The target was a deazaflavin-dependent oxidoreductase of the nitroreductase family, from a Nitrososphaerales archaeon.

Target sequence: MLVADLRNQLEARKDRWTIRLVTVGRRSGLPRPVTVWFVYLDGKLFVRTSYKTNWGKNLIANPSVEAEVGGLRFKAEAERVDDQRLKDTLLEAYRRKYKFFDLISRFFKIRGNPLFFELKVKEIFWFPNRSETHGRKPKYP

Starting binder: SIEELKEEIAPMLYKYMAFGEFQDYDIEEGVRAFMSQPELYEKIYAKGPPKVQKLLRLMKRLYEAMEAAQ

A model of the two together, with the target as the first chain:
């Protein structure tokens, strides 16, 4: 039931354009927010970056990440995708989801060696269904 | 202003570009290359969602500002 509820919540948000991530700074240990694109594929959530971005380097050094999409907030562990067939599938999924930006971007000489992470959900921050005054836990929008 | 338009455009492109290496990235050069194809502009504008339409309008304004400064 809880897995089915999580899957339904993620599925409902699959067409959102961006996900907000808060990574742990690899040198500072401080929270480092970034808002990035994502895809949902086969019940799993993925993000794409490169080996040169700060947030990519942060996730390599510390896979703990907080995320928010469509008001759903959660803690996740970022697991690097190393399987080339999955990476090719993810590239196609990104191209389909962001097709108009993909067409425009071809004029900006962007070359990439993509670094994909699966965001494995570990803990959902409680929100929005508090039936009663059940404790005084913070709510996360 | 050219710099103000670049500051508005950059974050819209950044979300896509965060996945790759940004070697040779240049907003002005990219806008010039894209705007040299007005048929593609019109095709994407007609079918694109509001955020893409906004990006296209900003790119066109930047292009016009760069041409006026020549």
């Amino acid at each position: 039931m809880l897995v089915a509820d999580l899957r339904n919540q993620l599925e409902a948000r699959k067409d959102r354009w961006t996900i907000r991530l808060v990574t742990v700074g690899r040198r500072s240990g401080l929270p480092r927010p970034v808002t990035v694109w994502f895809v949902y594929l086969d019940g799993k959530l993925f993000v794409r970056t490169s080996y040169k971005t700060n947030w990519g380097k942060n996730l390599i050094a510390n896979p703990s990440v907080e995320a928010e999409v469509g008001g759903l907030r959660f803690k996740a562990e970022a697991e690097r995708v190393d399987d080339q067939r999955l990476k090719d599938t993810l590239l196609e999924a990104y191209r389909r989801k962001y097709k108009f930006f993909d067409l425009i971007s071809r004029f900006f000489k962007i070359r990439g060696n993509p670094l994909f992470f699966e965001l494995k959900v570990k803990e959902i921050f409680w929100f929005p269904n508090r039936s009663e005054t059940h404790g005084r836990k913070p709510k996360y929008p | 202003s050219i710099e103000e338009l670049k500051e508005e455009i950059a974050p819209m492109l950044y979300k896509y570009m965060a996945f790759g290496e940004f070697q040779d990235y240049d907003i002005e050069e990219g806008v010039r290359a894209f705007m040299s194809q007005p048929e593609l502009y019109e095709k994407i504008y007609a079918k694109g969602p509001p955020k893409v339409q906004k990006l296209l309008r900003l790119m066109k304004r930047l292009y016009e500002a760069m041409e006026a400064a020549q």

The site centred on a hydrophobic, largely helical stretch of the target that included F100, F101, L103, I104, F107 and F108, with W17 and W37 in nearby loops. The starting binder, 70 residues long, covered it with side chains from its four helices and their connecting loops. Every structure and binding effect described here came from a model's predictions, and none was measured.

## Candidate 1: K15Q, D24Q, L55K

With K15Q, D24Q and L55K, the binder was far less likely to bind, by the model, which could no longer place it reliably. Binder K15 and D24 had made no lasting target contact, and L55 had only grazed target I104. A charge beside that hydrophobic residue may have been costly, but the three replacements were not separated.

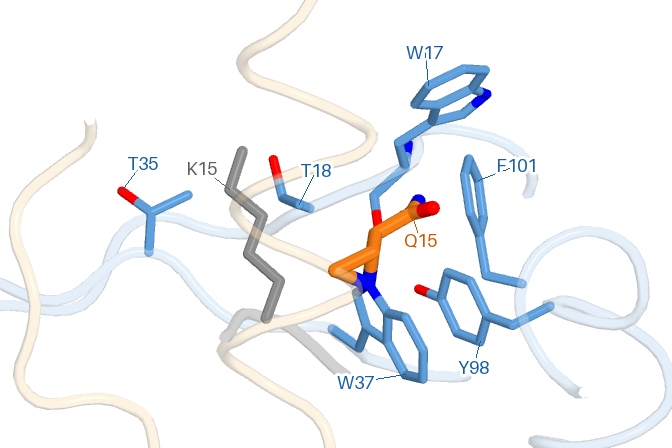
K15Q near target W17, W37 and F101, with the old side chain gray, the new one orange and target residues blue. Here and below, any dashes link polar atoms that lie close in one sampled model; some don't hold up in repeat predictions, and the text doesn't count them.

## Candidate 2: L13I, A18I, Q23E

L13I, A18I and Q23E left the predicted likelihood of binding about the same, so the starting design stayed. Isoleucine at binder position 13 met target F108 as leucine had, consistent with their similar size and hydrophobicity. In the binder's loop, position 18 lost a faint touch on target T53, while position 23 went from brushing target K52 to resting against T53.

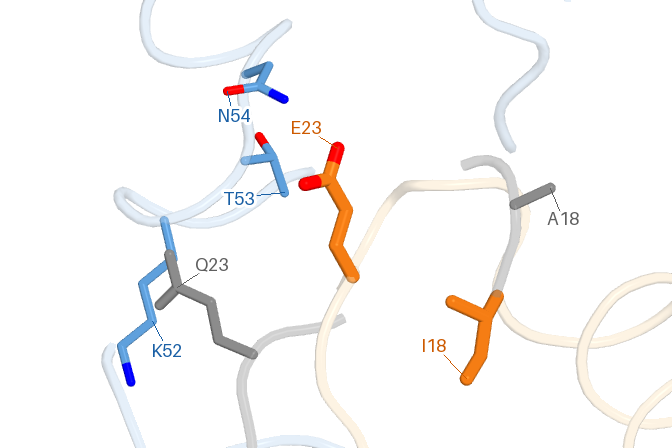
Q23E and A18I near target K52, T53 and N54, with the old binder overlaid on the new pose.

## Candidate 3: Y16F, Q23D, G30Y

The model judged the combination of Y16F, Q23D and G30Y far less likely to bind, and found no dependable arrangement for it. Binder Y16 had lain against target W37 and F101, and Q23 had skimmed K52. Binder G30, in helix 2, had sat just within reach of target F107 and F108, where a tyrosine ring might not fit.

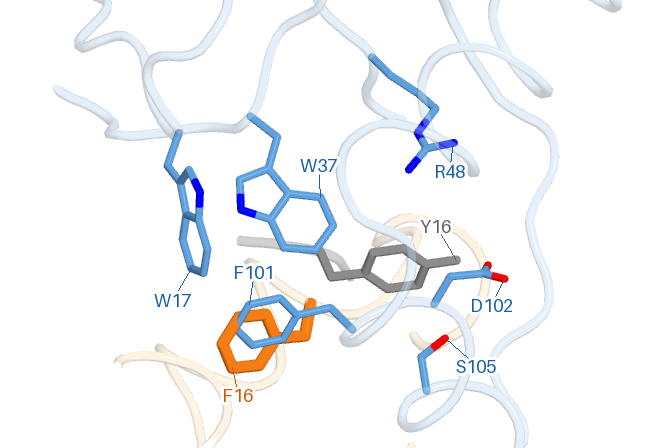
Y16F overlaid on the earlier pose, near target W17, W37 and F101.

## Candidate 4: L13F

L13F alone made the binder far less likely to bind, by the model, and left its placement uncertain. Leucine in binder helix 1 had leaned on target F108, a contact isoleucine also made. The pocket probably suited a branched aliphatic side chain better than a larger, rigid ring.

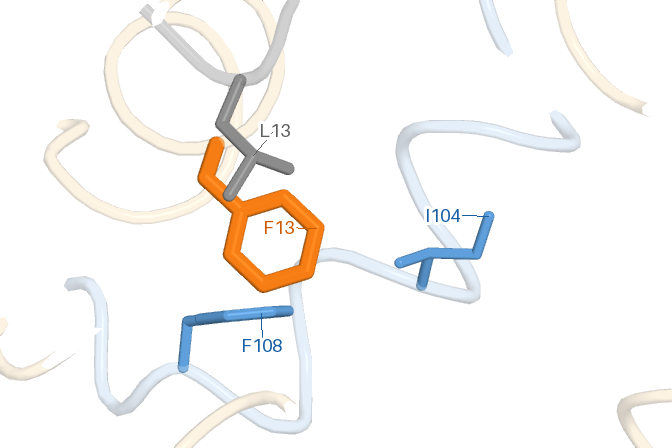
L13F overlaid on the earlier pose, beside target I104 and F108.

## Candidate 5: F22M

F22M was more likely to bind, by the model, and became the best design so far. Neither side chain at this loop position touched the target consistently, yet the pose shifted. Binder M17 reached target W37, F19 reached F108, and E21 formed a hydrogen bond to N54. The flexible methionine may have let the loop settle differently, an indirect effect.

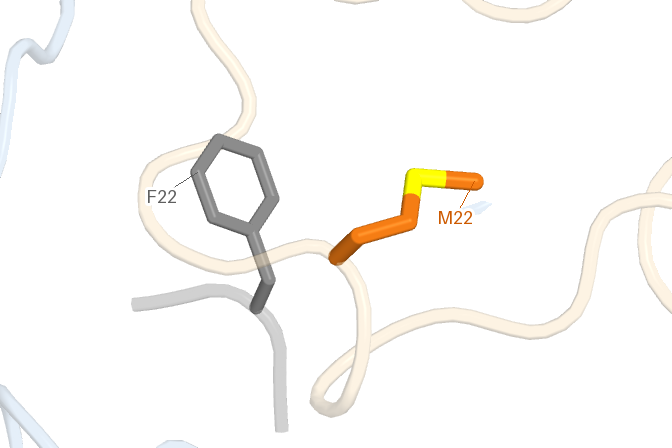
F22M, with the old binder overlaid on the new pose and no target residue close enough to draw.

## Candidate 6: Y14F, M17L, Q53R

After Y14F, M17L and Q53R, binding was about as likely as before in the model, and none was kept. Binder positions 14 and 53 stayed out of steady contact. Leucine at 17 retained methionine's contacts with target W37, F101 and S105 but missed I104, perhaps through its shorter reach. Binder E21 gained contact with target T53 while losing its hydrogen bond to N54.

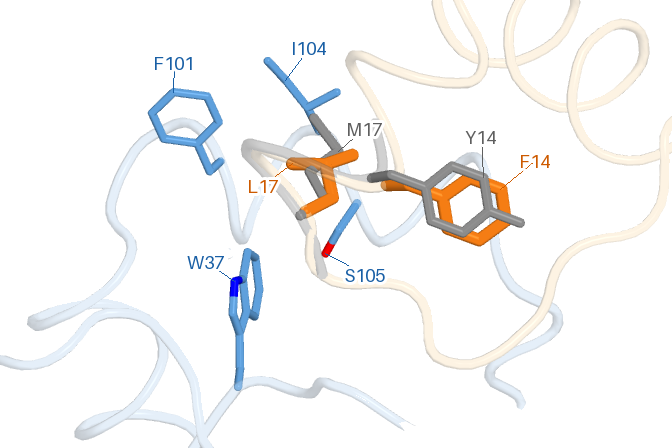
M17L and Y14F, with target W37, F101, I104 and S105.

## Candidate 7: G30Y

On its own, G30Y was far less likely to bind, by the model, and yielded no trustworthy complex. Binder glycine had only brushed target F107 and F108, but its lack of a side chain probably let helix 2 approach those rings closely. This replacement could have been enough to explain candidate 3.

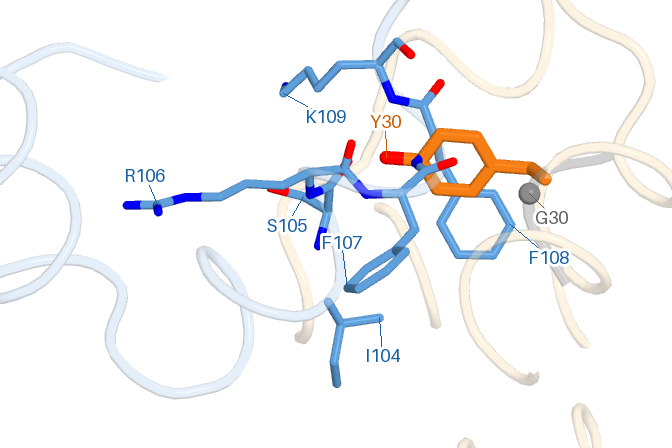
G30Y overlaid on the earlier pose, near target F107, F108 and K109.

## Candidate 8: G48Q

The model rated G48Q less likely to bind. In the binder loop between helices 3 and 4, glutamine turned a marginal touch on target F100 into a full contact, and F19 and E21 also gained partners. However, binder K47 lost target F100, while Y25 and V31 lost F108. Glycine may have permitted a turn that seated the binder better overall.

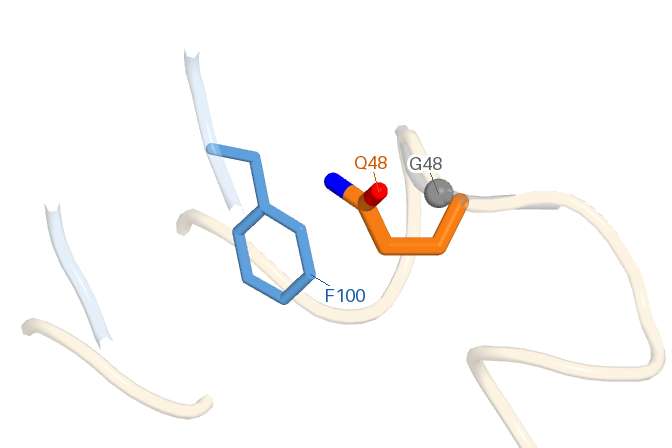
G48Q beside target F100, with the old binder overlaid on the new pose.

## Candidate 9: Y16F, F19W, L40I

Together, Y16F, F19W and L40I made binding less likely in the model. Binder position 16 kept its contact with target F101 and its backbone hydrogen bonds to W17 and W37, so those did not need the hydroxyl. The bulkier tryptophan at 19 exchanged target S105 and F108 for R111, and isoleucine at 40 only grazed F107, which leucine had met fully. Either loss of aromatic contact could have mattered.

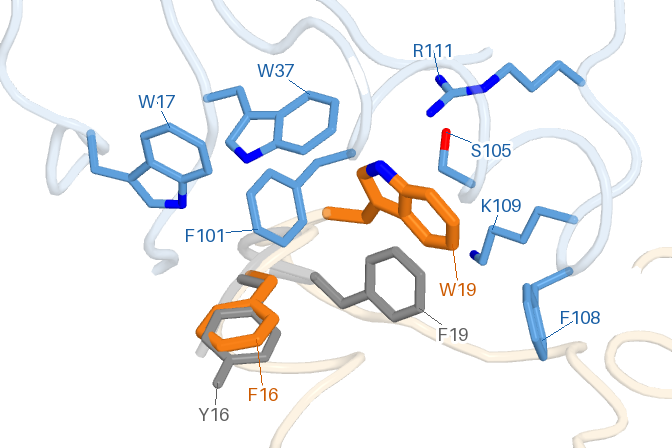
F19W and Y16F, with target W17, W37, F101, F108 and R111.

## Candidate 10: Y16F, G30Q, K47E

A binder carrying Y16F, G30Q and K47E was far less likely to bind, by the model, which settled on no convincing position for it. Y16F had preserved its contacts in candidate 9, making the others likelier causes. Glutamine at 30 may have crowded target F107 and F108, while glutamate at 47 shortened and reversed the charge of a side chain that had lain along target F100.

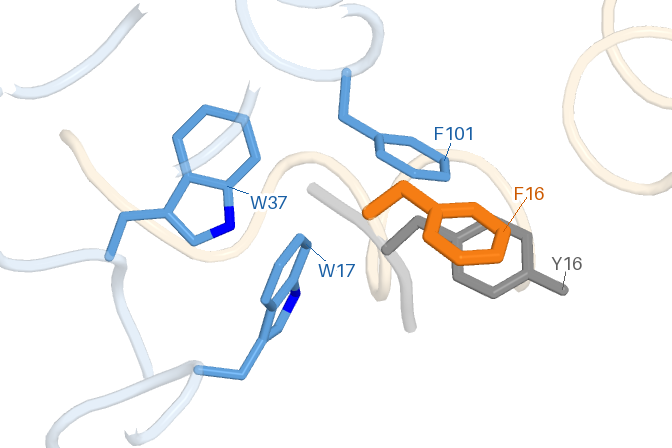
Y16F overlaid on the earlier pose, with target W17, W37 and F101.

## Candidate 11: L55I

L55I made no real difference to how likely the model thought binding was, and was not retained. In binder helix 4, leucine had skimmed target I104, whereas isoleucine rested on F101. Binder Y25 meanwhile lost target F108. This edge position appeared to accept either aliphatic shape.

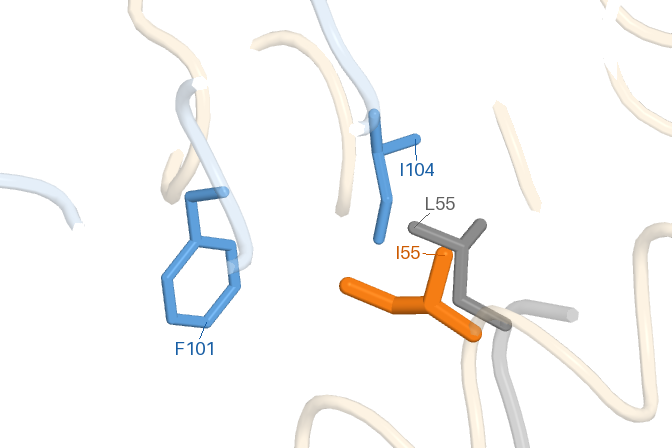
L55I beside target F101 and I104.

## Candidate 12: F19H, K47A, V52F

F19H, K47A and V52F gave a candidate less likely to bind, by the model. The more polar histidine at 19 left target S105 and F108 and only brushed T35, while alanine at 47 hardly reached F100. Phenylalanine at 52 added target I104 to valine's contacts with F100 and F101, but binder M59 lost I104, and E21 lost its hydrogen bond to target N54. The losses apparently outweighed any gain.

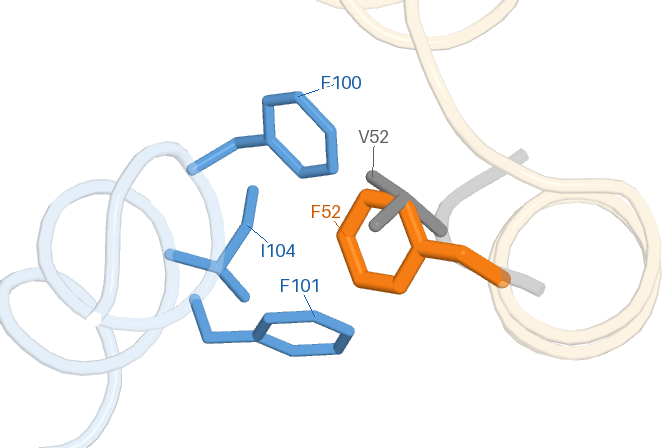
V52F among target F100, F101 and I104.

## Candidate 13: E29D, L40F, V52I

Predicted binding became less likely with E29D, L40F and V52I. Binder E29 had formed a salt bridge with target R111, which the shorter aspartate did not maintain. Position 40 still met target F107, while isoleucine at 52 kept F101 and traded F100 for I104. The lost salt bridge was a plausible cause, though not an isolated one.

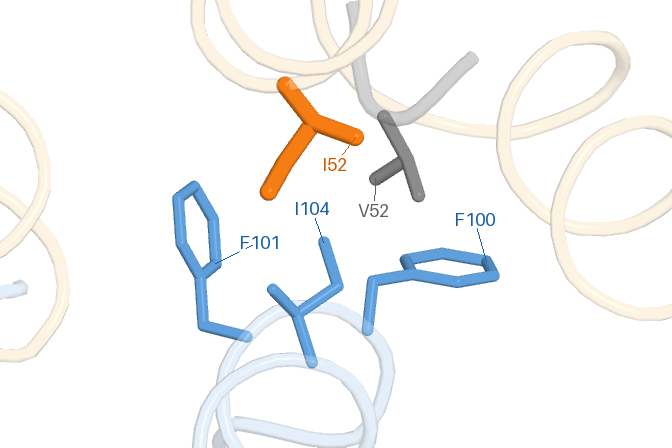
V52I among target F100, F101 and I104.

## Candidate 14: A18G

By the model, A18G left the binder less likely to bind. Alanine in the binder loop had nestled against target V36 and W37, which glycine scarcely reached. Binder E21 gained a hydrogen bond to the backbone of target W55, but Y25 lost F108. Removing the methyl group probably both opened a gap and loosened the loop.

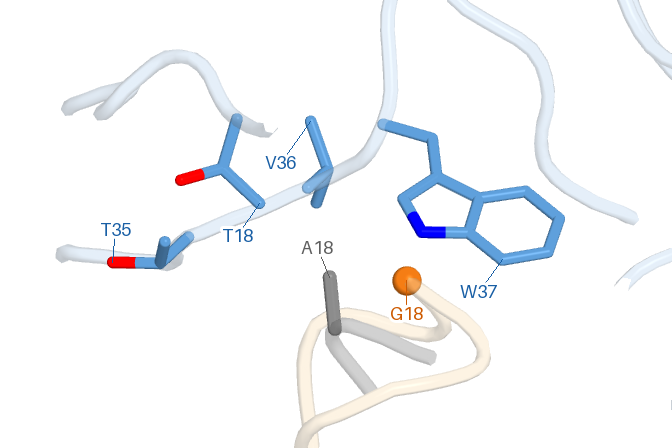
A18G near target T35, V36 and W37.

## Candidate 15: M17W, G30F, K47Y

The aromatic replacements M17W, G30F and K47Y were together far less likely to bind, by the model, and no reliable complex emerged. Binder M17 had fitted among target W37, F101, I104 and S105, and K47 had lain against F100. Rings might have crowded either spot, but G30F was the strongest suspect, given its resemblance to G30Y.

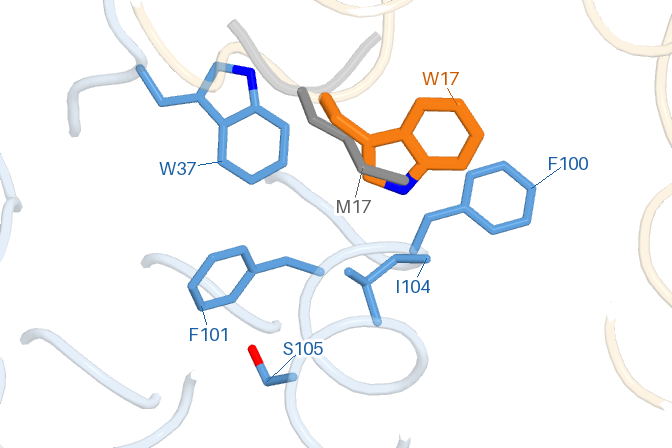
M17W among target W37, F101, I104 and S105.

## Candidate 16: Y14D, Y25E, Q37H

With Y14D, Y25E and Q37H, the model found the binder far more likely to bind, and it became the best design so far. Binder position 14 remained without steady contact, position 25 gave up target F108, and histidine at 37 met F107 as glutamine had.

Elsewhere, binder M17 gained backbone hydrogen bonds to target W37 and R111, and F19 gained one to W55, although V31 lost F108 and E21 lost its hydrogen bond to N54. Better seating of the binder segment around 17 to 19 may explain the gain, but no single replacement could be credited.

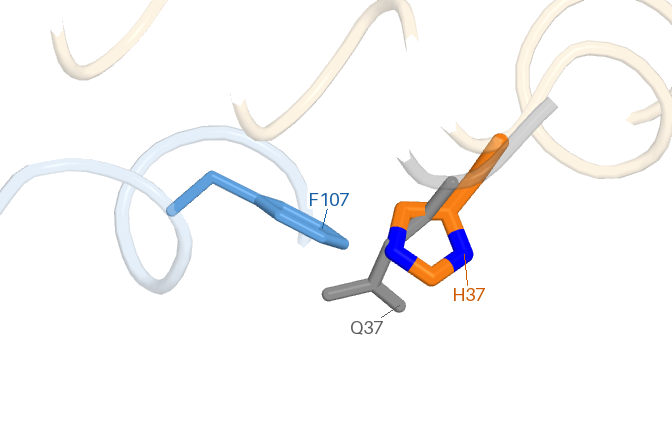
Q37H beside target F107.

## Candidate 17: I27Q, K51E, M59L

I27Q, K51E and M59L proved less likely to bind in the model. Binder position 27 stayed on the fringe of target F108. Glutamate at 51 lost lysine's contact with target F101, and leucine at 59 only grazed I104, where methionine had spanned I104 and F108. Despite new hydrogen bonds from binder K15 and E21, F19 lost its bond to target W55 and L13 lost F108. The longer side chains probably covered the aromatic surface better.

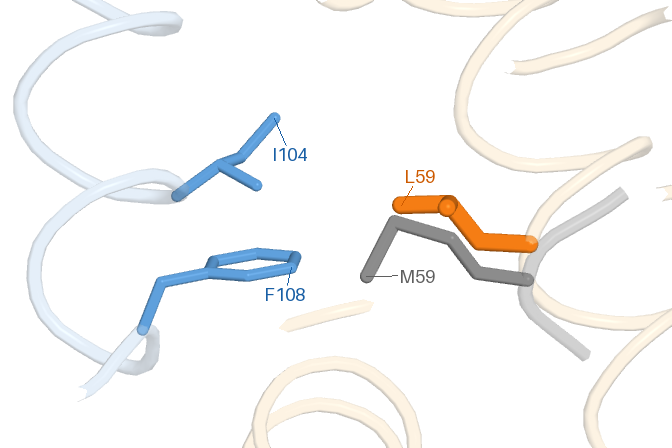
M59L near target I104 and F108.

## Candidate 18: A18P, E29N, I44L

The model considered A18P, E29N and I44L far less likely to bind, and could not dock the variant with confidence. Proline at 18 may have distorted the binder loop beside target V36 and W37. Asparagine at 29 removed the charge behind a salt bridge, by then with target K109, and I44L reshaped a side chain set against target F100, L103 and I104. Their separate effects remained unknown.

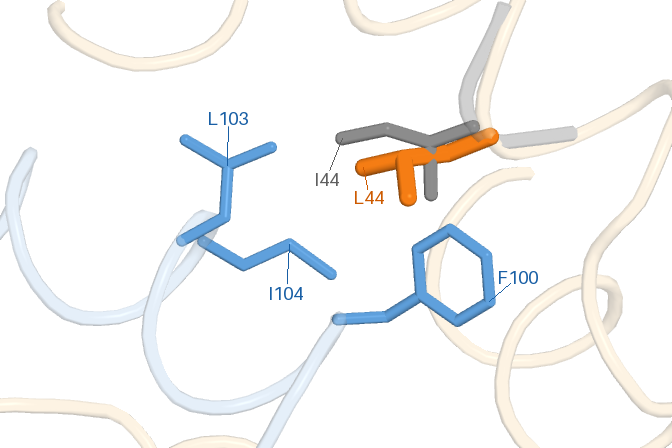
I44L overlaid on the earlier pose, with target F100, L103 and I104.

## What the predictions favored

The overall best was candidate 16, carrying F22M, Y14D, Y25E and Q37H. By the model, it was far more likely to bind than the start, with a confidently predicted interface.

Final binder: SIEELKEEIAPMLDKYMAFGEMQDEDIEEGVRAFMSHPELYEKIYAKGPPKVQKLLRLMKRLYEAMEAAQ

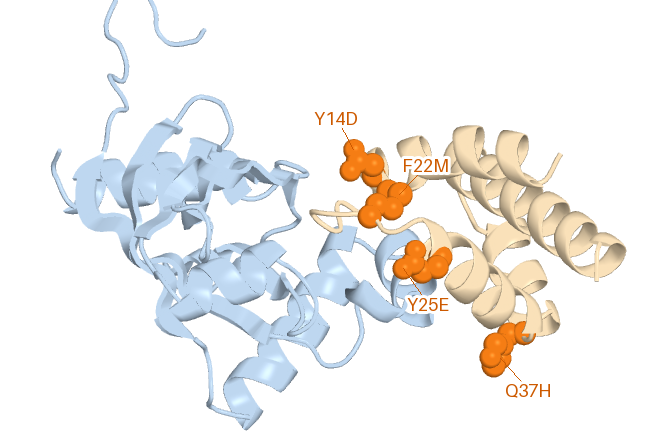
The final complex, with the target pale blue, the binder pale orange and side chains that differ from the start as orange spheres.

The predictions favored close hydrophobic cover of the target's helical patch. Binder I44 and V52 met target F100; Y16, M17 and V52 met F101; F34, L56 and M59 met I104; F34 and L40 met F107; and L13, F19 and M59 met F108. Long lysines at binder 47 and 51 lay along target F100 and F101.

Around that patch, the model favored a binder segment from 16 to 21 that hydrogen-bonded to target W17, W37, N54, W55 and R111, with alanine at 18 and flexible methionine rather than phenylalanine at 22. Keeping phenylalanine at 19 and glutamate at 29, within reach of target K109 or R111, also looked preferable, though that evidence came from combined replacements.

The clearest things to avoid were phenylalanine at binder 13, tyrosine at 30, glutamine at 48 and glycine at 18. Every candidate that replaced G30 was far less likely to bind, by the model, suggesting that this target wanted glycine facing F107 and F108.